Q: A tryptophan lies on the strands that form this site, in a DUF3168 domain-containing protein from Sanguibacter. How does the 68-residue minibinder meet it?

Target: MLAHIESIKAALVPLGWQVHYVNVPEPPTFPYVLLWSGTGDPGSEPPLCGPMDDLEAVVGVTVVAGSPEGVLMVQSAVRAVLSPGDARTRLTVAGRAASLKRTGGQTVQVDRDVKIPGTNTSPAFSVDLYDLHSTPAT

Starting binder: SERIRRRARRLLERVRRTPKGVPTHRREFEEVARMMEREGDLDREALMNLATAYTLLQLRRYLKPASN

Structure prediction before any mutation:
């Protein structure tokens, strides 16, 4: 799983926004992309859904921004990299035949219970779900 | 896996009702996530609710409360 998360981060680097896995630095710099595995284990290993070498998992991709418009813009760019048109798209992982497909999402939400420091605005976010498939490349 | 789905929903509800958060919310999040891993359950609603709860818990840890 970790190599797959690193590859997702690498794919998103050209966009220029910060990408985090699970933990976000204090203070966070907006906007950012947060990756979270559906298995959530501190060891970062998802359950195997078949032979030990095959991986089937769900990756959560949360976009956080200072406005709903910022979320929509960043999320659109992330989708275009990871799963353009919601199509199953190759993810380059050394020694693996890996792919992502966006399979779910939510509307933009605003967390009105907090404020961004130095502003009167609340952060906005949205979660997308991606289906990760990965098998050994012989 | 209605049990995992219900726990994820209830966790999100508690996180929303408690803007300041409490230490047990993170532990409960991790417990539900481990249940999903052990059962191999990739329930979309549960995942969405866990991801939402996690995001709220992070934002509340790093940002100032909006309540006056």
């Amino acid at each position: 799983m970790l190599a797959h998360i690193e590859s997702i981060k690498a794919a998103l680097v050209p966009l220029g926004w910060q990408v985090h896995y699970v933990n976000v630095p204090e203070p966070p710099t907006f906007p950012y992309v947060l990756l979270w595995s559906g298995t959530g284990d501190p060891g970062s290993e998802p359950p195997l859904c078949g032979p030990m070498d095959d991986l089937e998992a769900v990756v959560g991709v949360t976009v956080v921004a200072g406005s709903p418009e910022g979320v929509l813009m960043v999320q659109s760019a992330v989708r275009a990299v990871l799963s353009p048109g919601d199509a199953r798209t190759r993810l380059t992982v050394a020694g693996r035949a890996a792919s992502l497909k966006r399979t779910g999402g939510q509307t933009v939400q605003v967390d009105r219970d907090v404020k961004i420091p130095g502003t009167n605005t609340s952060p906005a976010f949205s979660v997308d779900l991606y289906d990760l498939h990965s098998t050994p490349a012989t | 896996s209605e049990r995992i789905r219900r726990r994820a929903r209830r966790l999100l509800e508690r996180v929303r009702r408690t803007p300041k958060g409490v230490p047990t919310h993170r532990r409960e999040f991790e417990e539900v996530a481990r249940m999903m891993e052990r059962e191999g359950d990739l329930d979309r609603e549960a995942l969405m609710n866990l991801a939402t709860a996690y995001t709220l818990l992070q934002l509340r840890r790093y940002l100032k409360p909006a309540s006056n």

A: The binder's third helix lies across the target's Trp36 and nearby Leu34, Phe125 and Val127, while its tail follows the target loop around Val114. Every structure and every change in binding here is computed, not measured. Each step is compared with the reference, the best design so far.

Q: Is R34K bad news for binding?

A: Neither good nor bad, by prediction. Both side chains are positive, and neither keeps steady contact with the target from this spot on the second helix. The reference stays.

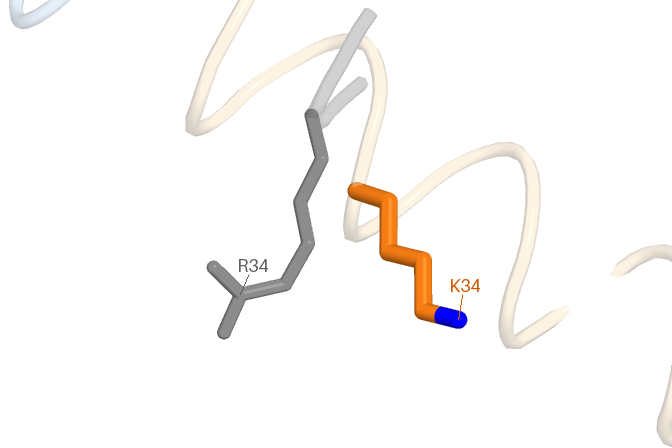
R34K, with no target residue close enough to draw; close-ups show the old side chain gray, the new one orange and target residues blue. Here and below, any dashes link polar atoms that lie close in one sampled model; the description keeps to bonds found in a majority of the models.

Q: Does L50F+L59H impair binding?

A: Yes, predicted binding is impaired, so both are dropped. On the third helix, Phe50 leans against the target's Trp36, which leucine only grazed. His59 gives up the target's Phe30 for Phe125 and a hydrogen bond to Asp111, while the binder's Arg60 loses the target's Val114. A polar ring may suit that greasy patch poorly, but neither edit is tested alone.

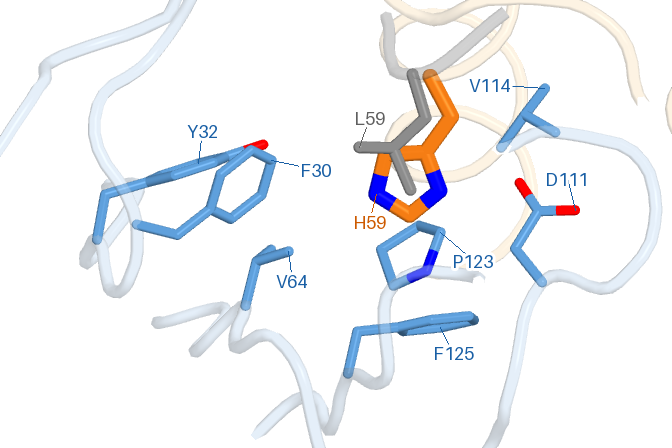
L59H, with the target's Phe30, Asp111, Pro123 and Phe125.

Q: Which binds more strongly, A51P+K64Y or the reference?

A: The reference, by a large predicted margin. The binder's Ala51 sat against the target's Trp36 and Val127, and Lys64 made a backbone hydrogen bond with the target's Lys115. The variant cannot be placed reliably, so its contacts are unknown. Proline in mid-helix is the natural suspect, though the edits are not separated.

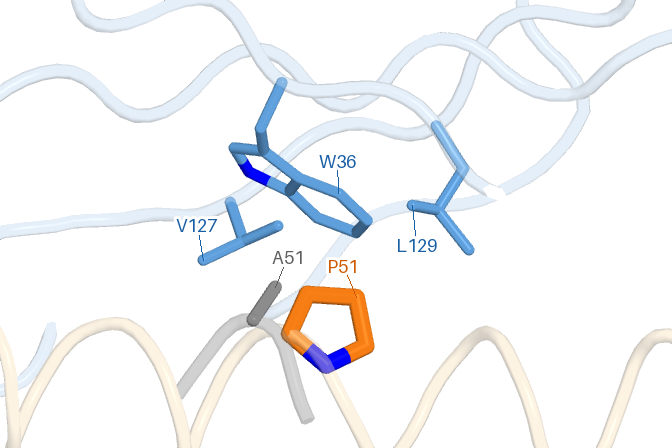
A51P, with the target's Trp36, Val127 and Leu129.

Q: What is the effect of A33L?

A: Neutral, as modelled. Leucine reaches from the second helix to the target's Trp36, where alanine had no steady contact. The added packing brings no clear gain, and alanine stays.

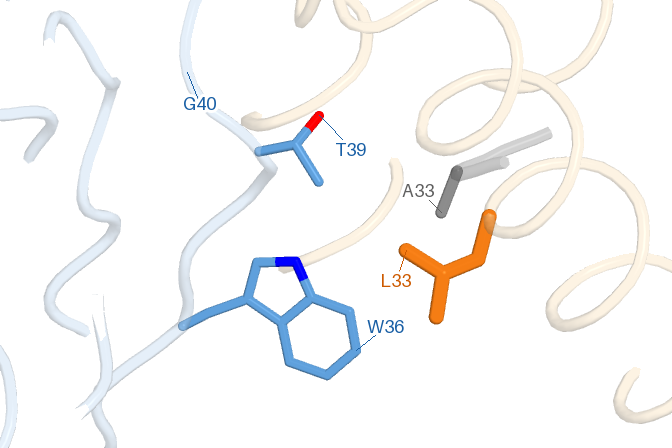
A33L, with the target's Trp36, Thr39 and Gly40.

Q: Evaluate R44L: better binder, worse, or equivalent?

A: Worse in the prediction, and discarded. Early in the third helix, arginine lies against the target's Thr103 and Leu129, while leucine reaches only Leu129. Arginine's length or polar tip may suit this edge of the site.

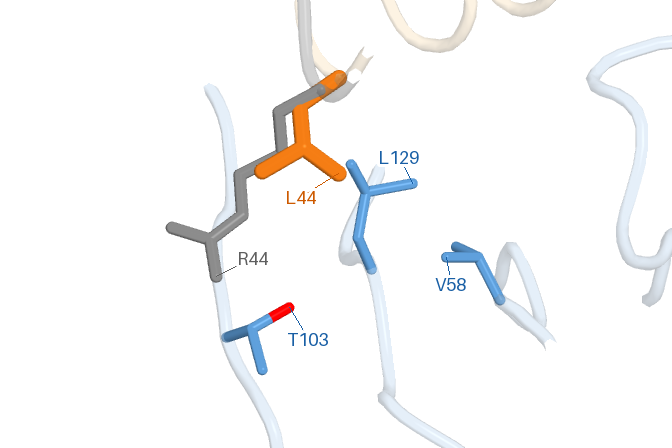
R44L, with the target's Val58, Thr103 and Leu129.

Q: Does R61H strengthen the binder's hold?

A: No, computed binding stays roughly where it was, and the reference stands. Late in the third helix, histidine loses arginine's salt bridge to the target's Glu26 and makes no steady replacement contact. That bridge apparently contributes little.

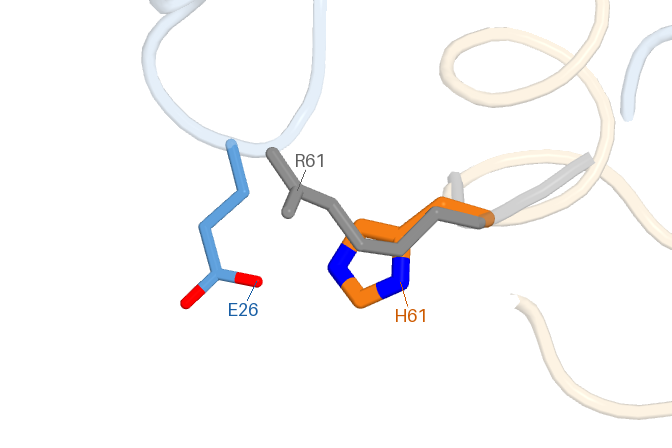
R61H, with the target's Glu26.

Q: Is R34K+R60Y bad news?

A: Yes, the prediction is weaker binding, so neither is kept. Lys34 again stays clear of the target. Tyr60 keeps arginine's contact with the target's Val114 but loses the salt bridges to Asp111 and Asp113; the binder's Arg44 also leaves the target's Thr103. Since R34K alone was neutral, the likely cause is removing positive charge beside that acidic loop.

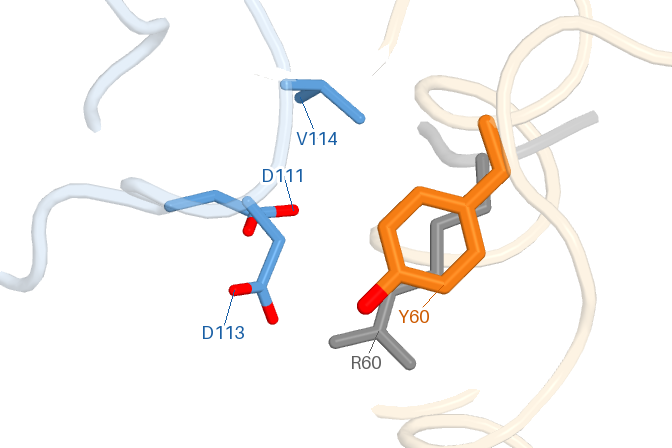
R60Y, with the target's Asp111, Asp113 and Val114.

Q: Does L63Y impair binding?

A: No, predicted binding is left intact. Just past the third helix, tyrosine keeps the target's Phe30, Val114 and Pro117, and trades Lys115 and Pro123 for Pro28. This nonpolar patch seems to accept either bulky side chain. Leucine remains.

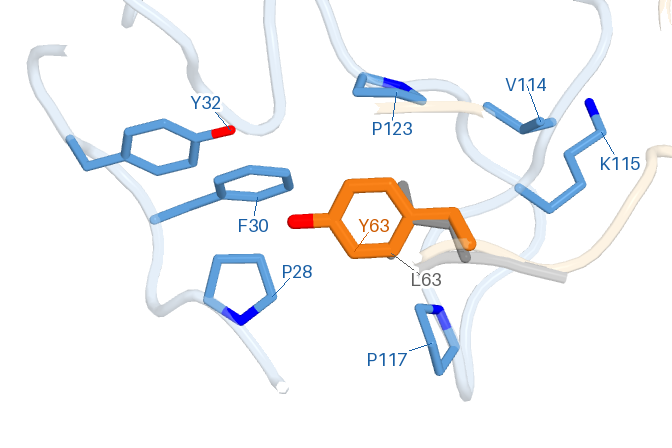
L63Y, with the target's Pro28, Phe30, Val114 and Pro117.

Q: Rank Q58I against the reference.

A: They look equivalent in the model. On the third helix, glutamine's hydrogen bond to the backbone of the target's Val22 gives way to isoleucine's nonpolar contact with Val24. It may be an even trade, and glutamine stays.

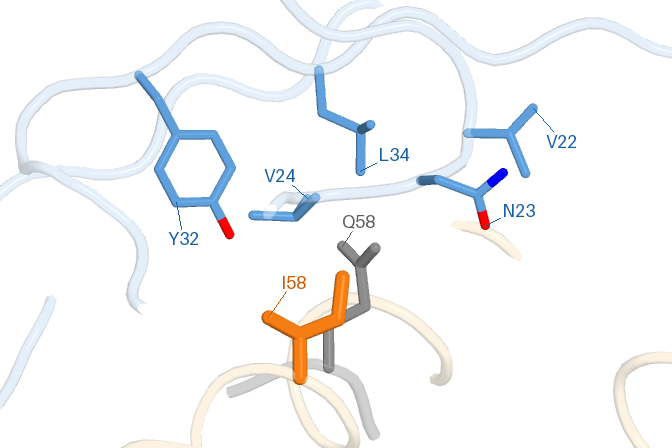
Q58I, with the target's Val22, Asn23 and Val24.

Q: What does R26M+L47M do to binding?

A: Positive, by prediction, and this becomes the reference. Position 26, on the second helix, has no steady target contact before or after. On the third helix, Met47 keeps leucine's contacts with the target's Trp36 and Val58 and adds Ser37, Gly38 and Leu129. A longer, flexible chain plausibly fills that surface better, but the gain belongs to the pair.

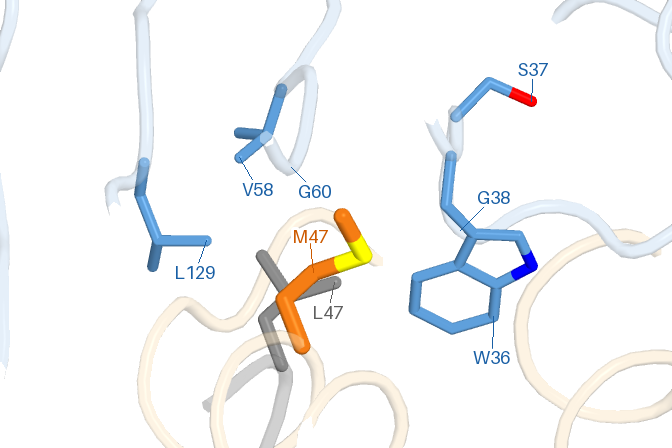
L47M, with the target's Trp36, Ser37, Gly38, Val58 and Leu129.

Q: Evaluate Y54L: better, worse, or equivalent?

A: A better binder, as computed, and it is carried forward. In the middle of the third helix, leucine gives up tyrosine's hydrogen bond to the backbone of the target's Val22, still touches Val22 and Leu34, and gains Trp36. The binder's Thr55 gains a hydrogen bond to the target's Thr62, and the binder's Ala33 replaces Ala51 against the tryptophan. The smaller side chain may let the helix settle more snugly.

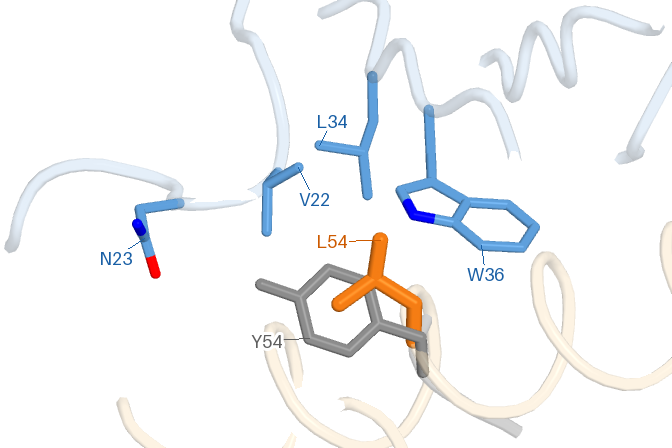
Y54L, with the target's Val22, Leu34 and Trp36.

Q: Does Y62H strengthen the hold?

A: Yes, predicted binding strengthens, and it joins the reference. At the end of the third helix, histidine preserves tyrosine's hydrogen bond to the backbone of the target's Val24 and its contacts with Val24, Glu26 and Pro28. It adds a hydrogen bond to Glu26, which may explain the gain. The binder's Glu37 also no longer sits near the target's like-charged Asp41.

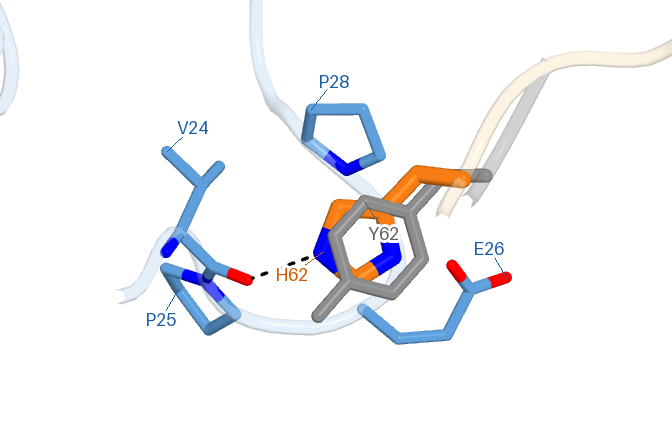
Y62H, with the target's Val24, Glu26 and Pro28.

Q: Is M48F bad news?

A: Neither good nor bad in the prediction. From the third helix, phenylalanine covers the target's Gly105, Gln106, Val127 and Leu129, as methionine does, and adds Gly104. Either large nonpolar chain seems sufficient, so methionine stays.

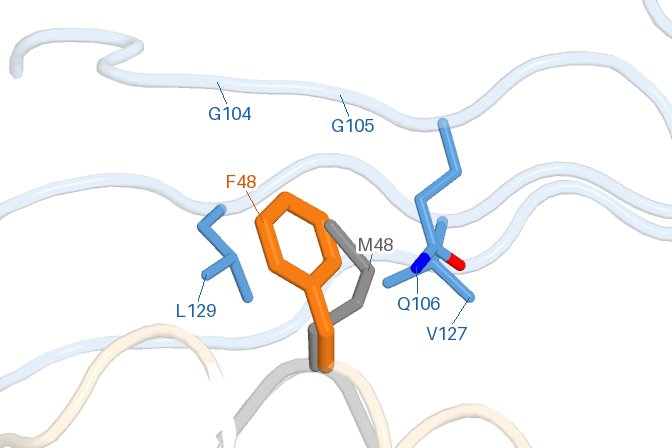
M48F, with the target's Gly104, Gly105, Gln106, Val127 and Leu129.

Q: Does M36V impair binding?

A: No, modelled binding holds steady. Methionine on the second helix only brushes the target's Gly38 and Thr39, while valine rests against Gly38. This rim position seems to matter little, and the reference is unchanged.

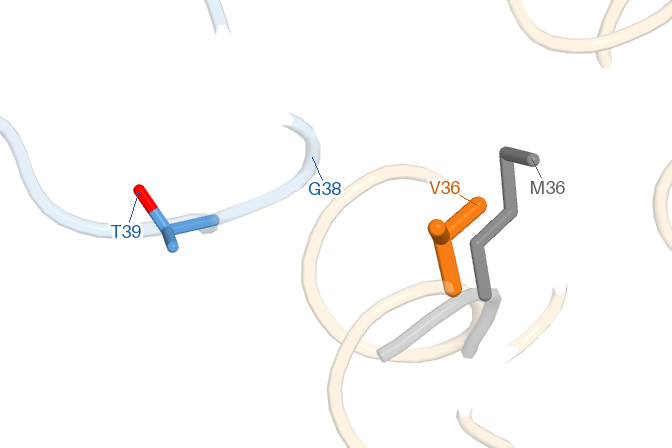
M36V, with the target's Gly38 and Thr39.

Q: Which binds more strongly, F29Y or the reference?

A: The reference is predicted to. On the second helix, tyrosine keeps phenylalanine's contact with the target's Trp36 and adds a hydrogen bond to it. The contacts do not explain the loss, though shielding a hydroxyl from water can cost more than one bond repays.

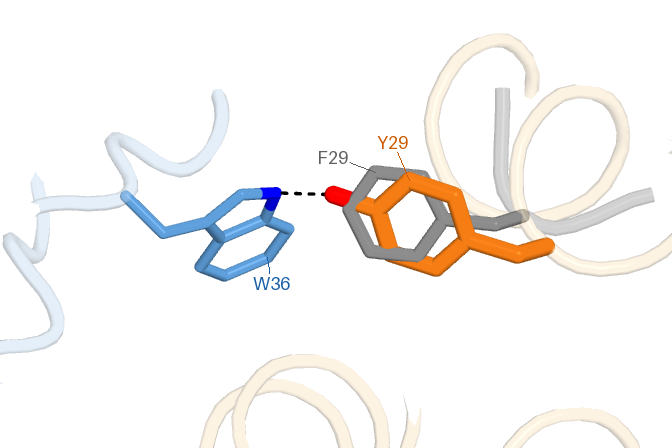
F29Y, with the target's Trp36.

Q: And the effect of F29L+K64L?

A: Neutral, as predicted, so neither is kept. Leu29 only skims the target's Trp36. In the tail, Leu64 touches the target's Val114, but the backbone hydrogen bonds from binder positions 64 and 66 to the target's Lys115 and Asp113 disappear. Gains and losses may cancel; the pair cannot tell us.

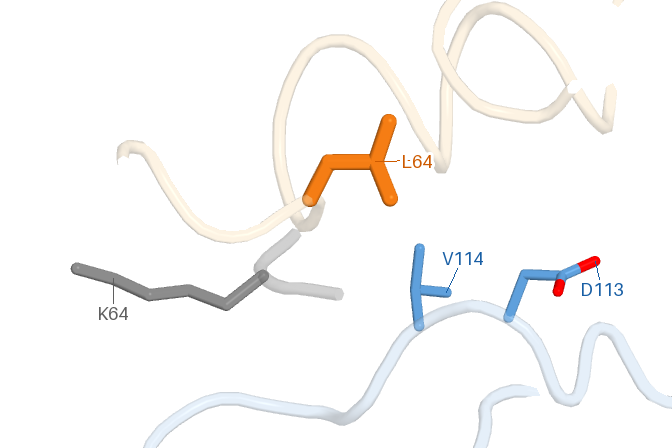
K64L, with the target's Asp113 and Val114.

Q: Which design is best overall?

A: The one carrying R26M+L47M+Y54L+Y62H. It is predicted to bind far better than the start, with a confidently modelled interface.

Final binder: SERIRRRARRLLERVRRTPKGVPTHMREFEEVARMMEREGDLDREAMMNLATALTLLQLRRHLKPASN

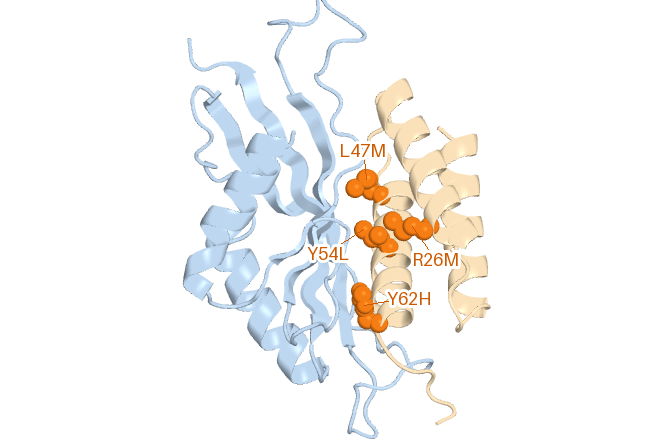
The final complex, with the target pale blue, the binder pale orange and side chains that differ from the start as orange spheres.

Q: What does this target want from a binder?

A: The predictions favor an unbroken third helix with a nonpolar face. That means binder Met47 and Leu54 around the target's Trp36, methionine or phenylalanine at 48 over the target's Val127 and Leu129, and Leu59 plus leucine or tyrosine at 63 against the target's Phe30. Polar groups are favored in particular places: binder Arg60 by the target's Asp111 and Asp113, His62 by the target's Glu26, and Arg44 at the edge.

They argue against removing either of those arginines, against tyrosine at 29 and, less certainly, against proline at 51 or Phe50 combined with His59. An added contact or hydrogen bond does not by itself mean better predicted binding.